# A nanobody against a Gnk2-homologous domain protein

The target is a Gnk2-homologous domain-containing protein from Linum trigynum: MAAAFIFSDGIFVAVVESGPNLTKVYHDCGLKQEISKEMRSLAIFSLGDAIDDAQPGHDPSCKVYVQGYLTVAASAYCFGSISPVDCKDCLHKSGNRLMYKLCPRSFGGQLEVGDCWVKYDTSRFCD

The starting binder is a nanobody: QVQLVESGGGLVQAGGSLRLSCAASGITFSGSNFGWYRQAPGKERELVAGILRKSGITYYADSVKGRFTISRDNAKNTVYLQMNSLKPEDTAVYYCAARSPSSSGFDYWGQGTQVTVSS

The predicted pose of the binder on its target:
């Protein structure tokens, strides 16, 4: 998140950019690659479900879906003091970045940015 | 109390179509995620399709992709499963499921509706 200053009428006004801090802190893709299309679809669904329930300052939202022998867990978390709107924005953008840019073929991955964290894995880590 | 009531099951010939309905009450419908499961005798239940409340992201099992469509109608508090090009392998009891807030998975279930596909 960046602050900008605007000079107007002889007064400096700090204009703080609204929205979450999306600066990447770290990411990790699981070692196992070439996730099947079905399992990836379940991972996207599971992460979307976790994001739907996430609230700032609350314990991580964590969801587990089982399909036969396949298990996908996903979790989403917003750090401390951001608004509910910024929490959802952070999580949706970070989830998309994780699933489509950083780890598009992986059986698992996680991404932390300044204001939130998202994870999925084809293991039951929510227990 | 949450109630999920399935309807629209029955006997149909292979290649035919059915539309399942799930009427939900006692739950905030627009705030709930829904899924359809099926279970054939002697088999584990299977998540057939799911739909999220906000994003509208859907999930389909590979065995039904392209043939089945999940949808929701918030005005009628109803979730649908349109089943086309039915095969004998689709024979099962179909369950509507809903996920309560903060639950890790689906925790409300209907009683099920039988779908039988004859060859």
């Amino acid at each position: 998140m960046a602050a900008a200053f605007i000079f107007s009428d002889g007064i400096f006004v700090a204009v703080v950019e609204s929205g979450p801090n999306l600066t990447k802190v770290y990411h990790d893709c699981g070692l196992k690659q070439e996730i099947s299309k079905e399992m990836r679809s379940l991972a996207i669904f599971s992460l979307g479900d976790a994001i739907d329930d996430a609230q700032p300052g609350h314990d991580p939202s964590c969801k587990v879906y089982v399909q036969g022998y396949l298990t996908v867990a996903a979790s989403a978390y917003c750090f401390g003091s951001i608004s509910p709107v910024d929490c959802k924005d952070c999580l949706h953008k970070s989830g998309n970045r994780l699933m489509y840019k950083l780890c598009p073929r992986s059986f698992g991955g996680q991404l932390e940015v300044g204001d939130c964290w998202v994870k999925y894995d084809t293991s039951r880590f929510c227990d | 109390q949450v109630q999920l009531v399935e309807s629209g099951g029955g006997l149909v010939q292979a290649g035919g179509s059915l539309r399942l309905s799930c009427a939900a009450s006692g739950i905030t419908f627009s705030g709930s995620n829904f899924g359809w499961y099926r279970q054939a005798p002697g088999k584990e239940r299977e998540l057939v399709a799911g739909i999220l409340r906000k994003s509208g992201i859907t999930y389909y099992a590979d065995s039904v992709k392209g043939r089945f469509t999940i949808s929701r109608d918030n005005a009628k508090n109803t979730v649908y499963l349109q089943m086309n090009s039915l095969k004998p392998e689709d024979t099962a009891v179909y369950y509507c499921a809903a996920r309560s807030p903060s639950s890790s998975g689906f925790d409300y279930w209907g009683q099920g509706t039988q779908v039988t596909v004859s060859s």

Residues are numbered sequentially along each chain, not by an antibody scheme. Nothing here is measured in the laboratory: all structures and effects on binding are computed predictions.

The site combines a target helix, carrying Phe45 and the acidic Glu38, Asp49, Asp52 and Asp53, with a strand running from Cys62 to Gln67. The target's C-terminal tail lies nearby. The binder's CDR2 loop lies along the helix, while CDR3 reaches both helix and strand.

## CDR3 along the strand

The first variant is Ser103→Arg, at a binder serine whose backbone hydrogen-bonds to target Lys63. Predicted binding is essentially unchanged, and the starting design stays. The arginine only grazes Lys63 and appears to offer nothing useful.

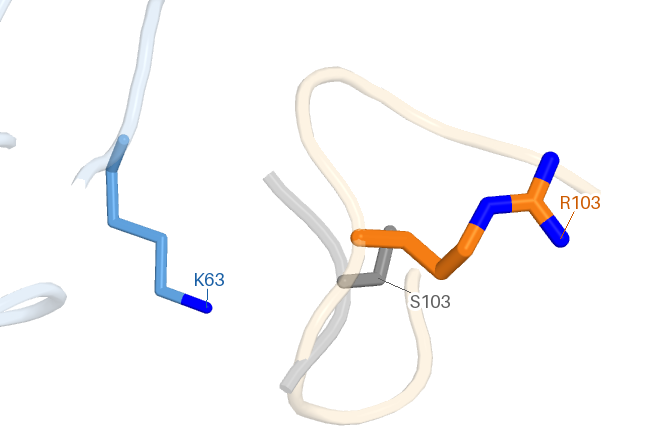
Ser103→Arg beside target Lys63, with the old side chain gray, the new one orange and the target's residues blue. The close-ups each come from a single predicted structure, whose polar contacts are dashed; only those that persist from model to model count as bonds in the text.

Ser103→Phe + Phe106→Tyr changes the same serine along with the binder phenylalanine that rests against target Tyr65. This variant is far inferior by the score. It cannot be placed reliably on the target, so no contacts explain the loss, and either mutation could be responsible.

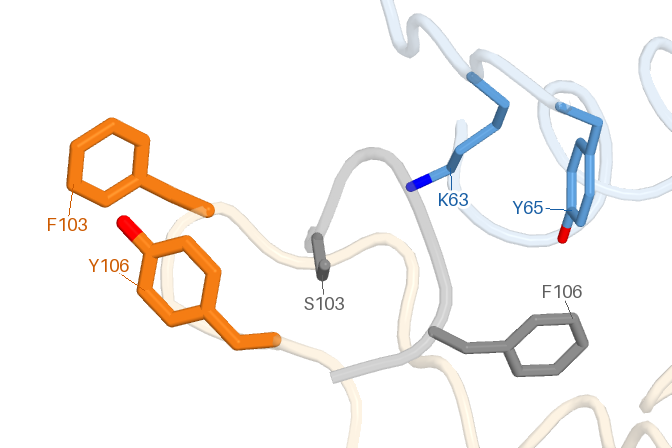
Ser103→Phe + Phe106→Tyr laid onto the earlier pose, with target Lys63 and Tyr65.

## CDR2 on the helix

In Leu52→Arg + Tyr59→Leu, the original leucine sits against target Phe45, Gly48 and Asp49. The tyrosine lies across target Glu38, Ser41, Leu42 and Phe45, hydrogen-bonding to Glu38 and Gln67. Predicted binding is greatly reduced. No dependable binding mode emerges, and this pair alone cannot show which change matters.

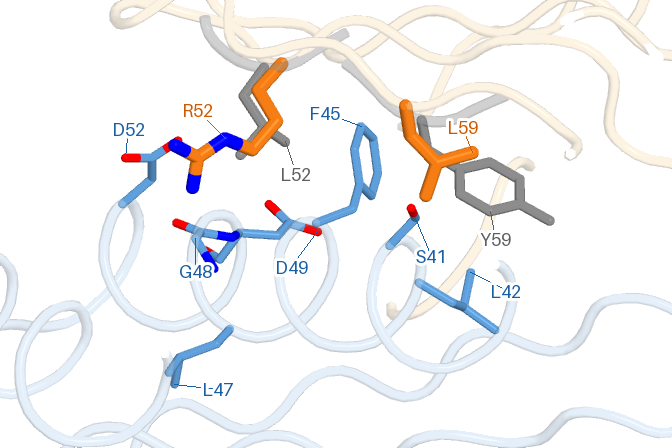
Leu52→Arg + Tyr59→Leu among target residues including Ser41, Leu42, Phe45, Gly48 and Asp49.

Tyr59→Asp replaces only that tyrosine, with its contacts to the target's helix and Gln67. The result is far inferior by the score, and its placement is uncertain. Aspartate probably gives up the ring's broad packing while bringing a negative charge toward target Glu38.

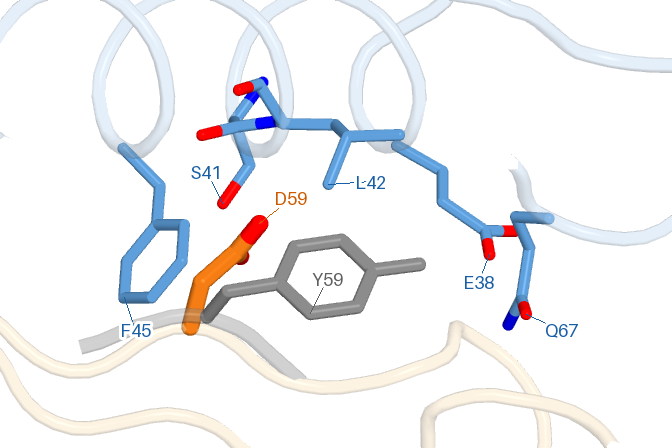
Tyr59→Asp laid onto the earlier pose, with target Glu38, Ser41, Leu42, Phe45 and Gln67.

Leu52→Arg alone changes the leucine over target Phe45, Gly48 and Asp49. Predicted binding is sharply reduced, again without a trustworthy pose. Despite the acids nearby, the surface formed by Phe45 and Gly48 seems to need a compact hydrophobic partner.

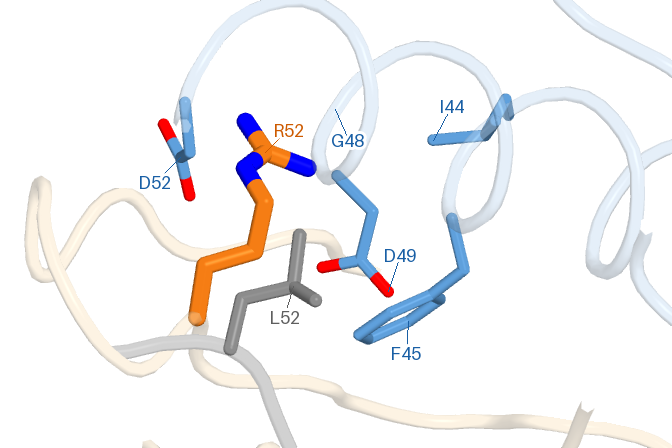
Leu52→Arg with target Ile44, Phe45, Gly48, Asp49 and Asp52.

## The CDR2 tip and CDR3 near the tail

Lys54→Leu + Ser104→Arg alters two binder loops. Lys54 touches target Asp52 but sits near the like charge of target Lys88, while Ser104 shares a backbone-to-backbone hydrogen bond with target Val64. Predicted binding is improved, making this the best design so far.

Leu54 keeps the Asp52 contact. Arg104 keeps the backbone bond and also reaches the target's tail, lying against Cys126, hydrogen-bonding to its backbone and forming a salt bridge with Asp127. Relief of repulsion, the tail contacts or both may account for the gain.

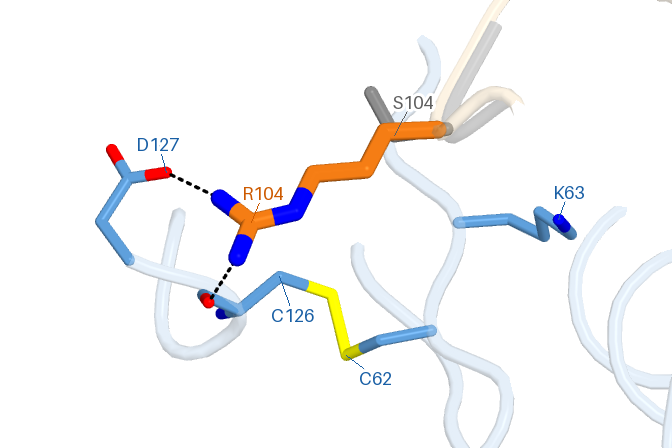
Ser104→Arg with target Cys62, Lys63, Cys126 and Asp127.

On this new background, Ser55→Lys replaces a binder serine that only brushes target Asp52 and His92. The variant is inferior by the score. Lysine settles against His92, so the contacts do not explain the decline.

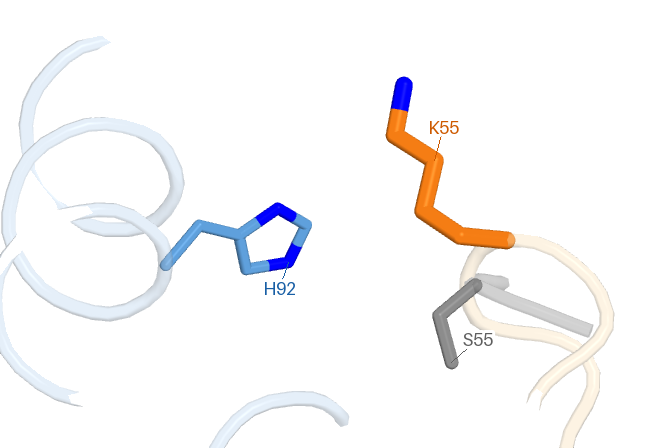
Ser55→Lys beside target His92.

Gly105→Glu adds a side chain where the binder has only faint contact with target Val64. This variant is superior by the score and is carried forward. Glu105 presses against Val64 and forms a salt bridge with target Arg124, plausibly securing CDR3 to both strand and tail. Elsewhere, binder Tyr37 gains a hydrogen bond to the backbone of target Val66, while binder Ser102 loses its backbone bond to target Asp53.

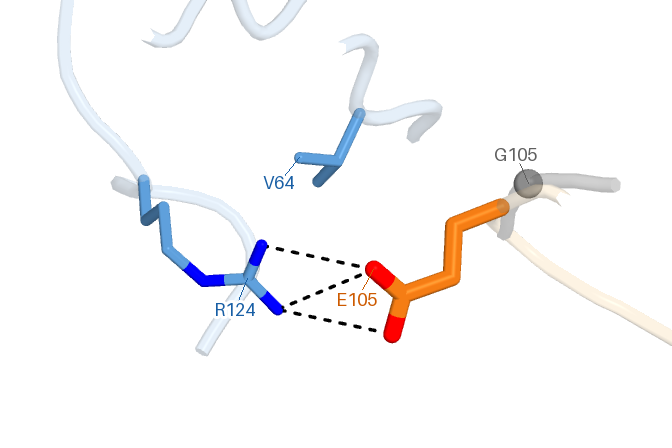
Gly105→Glu with target Val64 and Arg124.

Ser103→Arg now returns beside binder Arg104 and Glu105, with the serine's backbone still bonded to target Lys63. This time predicted binding is reduced. The backbone bond survives, and binder Ser102 regains its bond as Tyr37 loses its own. That exchange suggests a small change in how the binder sits, and the same mutation evidently fares differently with different neighbors.

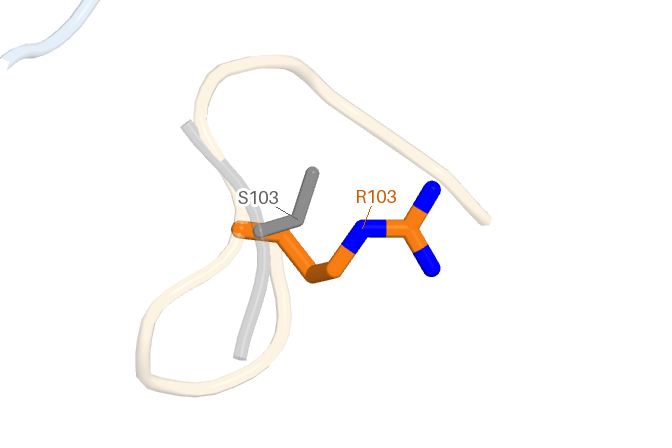
Ser103→Arg, with no target residue near enough to draw.

Ser102→Thr changes a binder residue that has no persistent target contact in the best design so far. Predicted binding is about the same, and serine is retained. Threonine finds no steady partner either, so its extra methyl group probably has little to act on.

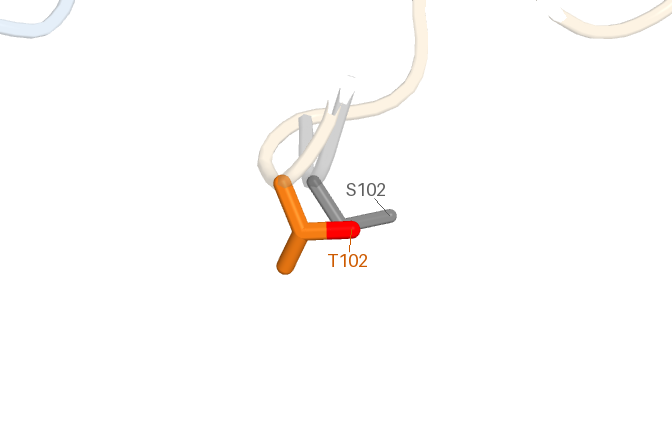
Ser102→Thr, with no target residue close enough to show.

## CDR2 around target Phe45 and Asp52

Ile57→Pro replaces a binder side chain that leans on target Phe45. By the score, it is far inferior. Proline scarcely reaches the ring, and other contacts disappear, including binder Leu54 with target Asp52 and the bond from binder Tyr59 to target Gln67. Proline's restricted backbone may distort the surrounding segment.

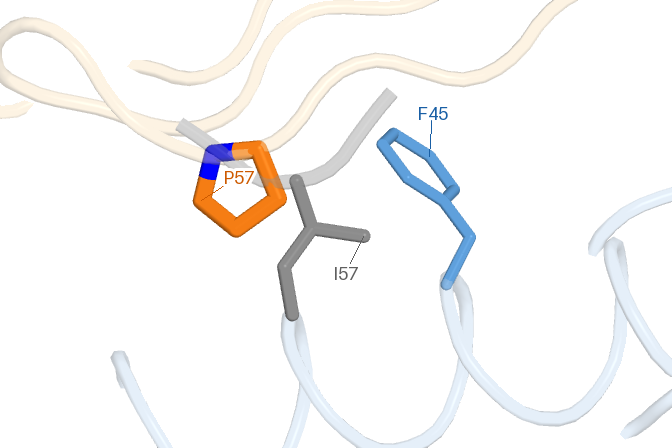
Ile57→Pro beside target Phe45.

Leu52→Tyr puts an aromatic ring where leucine meets target Phe45, Gly48 and Asp49. Predicted binding is greatly reduced, and the complex has no reliable arrangement. Taken with the arginine result, this suggests there is little room for a larger side chain.

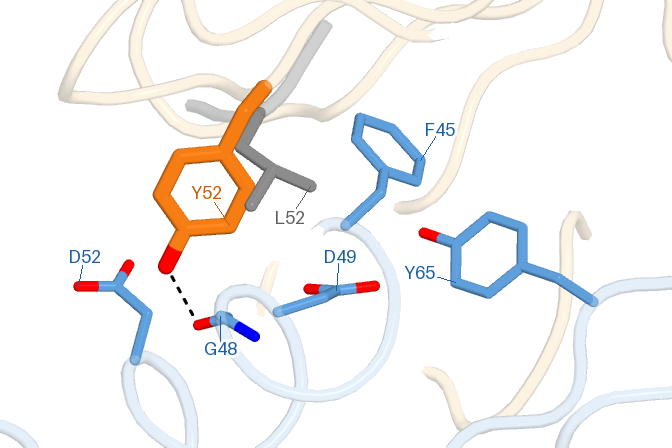
Leu52→Tyr with target Phe45, Gly48, Asp49, Asp52 and Tyr65.

Ser55→Lys is tried again, now with Glu105 present and the serine just skimming target Asp52. The variant is far inferior by the score. Lysine hardly meets target His92. Binder Leu47 gains contact with target Tyr65, but binder Arg53 approaches the like-charged target Lys88, and the losses include the binder's Glu105 salt bridge and Tyr37 hydrogen bond. Extra positive charge may be unwelcome at this tip, which would fit both lysine results.

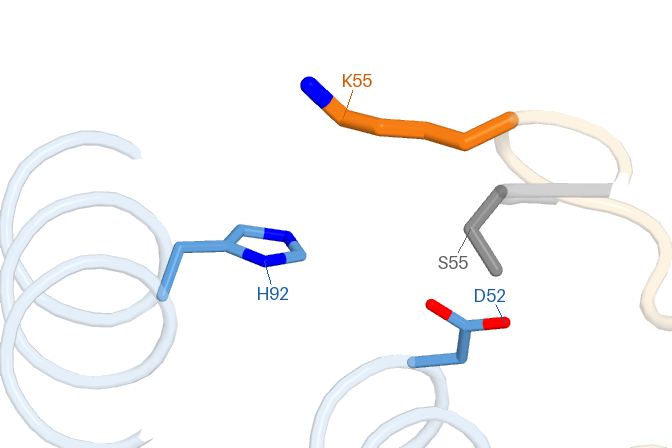
Ser55→Lys with target Asp52 and His92.

Leu52→Thr + Leu54→Asp replaces two binder leucines, the first on target Phe45, Gly48 and Asp49, the second on target Asp52. Predicted binding is strongly reduced. The binder shifts, losing hydrogen bonds to target Val66 and Gln67, although its Arg53 gains a salt bridge with target Asp52. Thr52 no longer reaches Asp49, and Asp54 bonds through its backbone to target Asp52 while bringing like charges together. Poorer packing and repulsion are both plausible, but cannot be separated here.

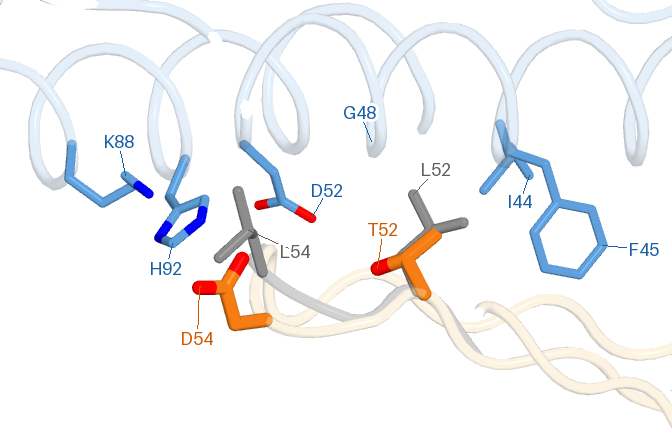
Leu52→Thr + Leu54→Asp, with the old binder laid onto the new pose, near target residues including Phe45, Gly48, Asp52 and Lys88.

## Between helix and strand

Arg99→Lys changes a binder arginine that forms salt bridges with target Asp49 and Asp53 but also lies against the positive target Lys63. Predicted binding is improved, and the mutation joins the best design so far. Lys99 keeps the Asp49 bridge, hydrogen-bonds to target Tyr65 and the Val64 backbone, and rests against Tyr65. The smaller charged group seems to link helix and strand while avoiding Lys63, outweighing the lost Asp53 bridge.

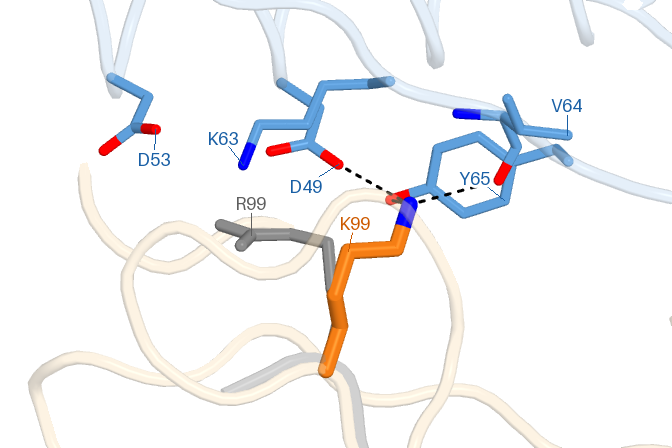
Arg99→Lys with target Asp49, Asp53, Lys63, Val64 and Tyr65.

Gly50→Arg adds a long side chain at a binder glycine in slight contact with target Phe45. The outcome is far inferior by the score. No convincing pose is found, perhaps because arginine cannot fit between the two proteins here.

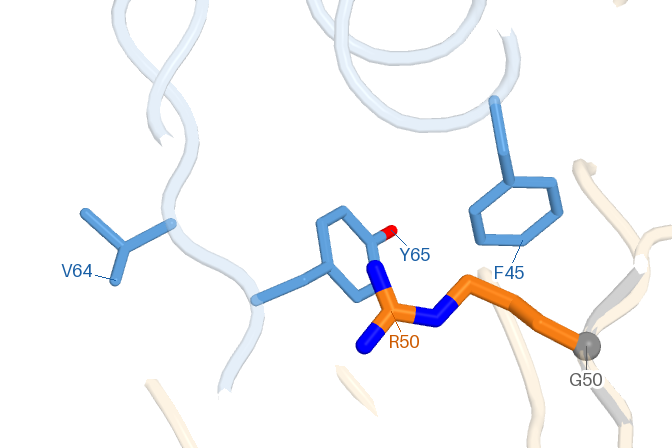
Gly50→Arg laid onto the earlier pose, with target Phe45, Val64 and Tyr65.

## The whole interface

The best design overall carries Lys54→Leu + Arg99→Lys + Ser104→Arg + Gly105→Glu, and its predicted binding is greatly improved over the start, with a confidently modelled interface.

Its sequence is: QVQLVESGGGLVQAGGSLRLSCAASGITFSGSNFGWYRQAPGKERELVAGILRLSGITYYADSVKGRFTISRDNAKNTVYLQMNSLKPEDTAVYYCAAKSPSSREFDYWGQGTQVTVSS

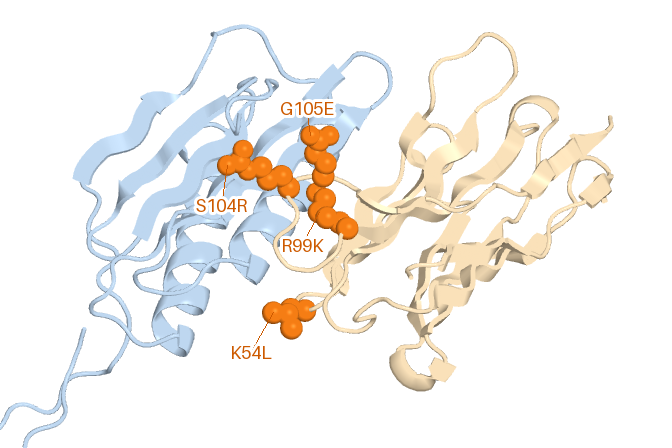
The final complex, with the target pale blue, the binder pale orange and the side chains that differ from the start as orange spheres.

On the helix, the predictions favor binder Leu52, Ile57 and Tyr59 gathered around target Phe45: a medium-sized hydrophobic residue, a branched one, and a ring that also makes hydrogen bonds. At the CDR2 tip they favor the uncharged Leu54 and Ser55.

In CDR3 they favor Lys99 between target Asp49 and Tyr65, an acid at 105 facing target Arg124, and backbone bonds from 103 and 104 to the strand, with Phe106 retained against target Tyr65. Binder Arg104 reaches target Cys126, although its Asp127 salt bridge is absent from the final model and its benefit is never separated from that of Leu54.

The predictions disfavor arginine at binder position 50, large or charged replacements at 52, lysine at 55, proline at 57 and aspartate at 59, and show no gain from the larger residues tried at 102 and 103. Overall, they favor preserving the close packing on target Phe45 and placing charges where they can reach an opposite charge without crowding a like one.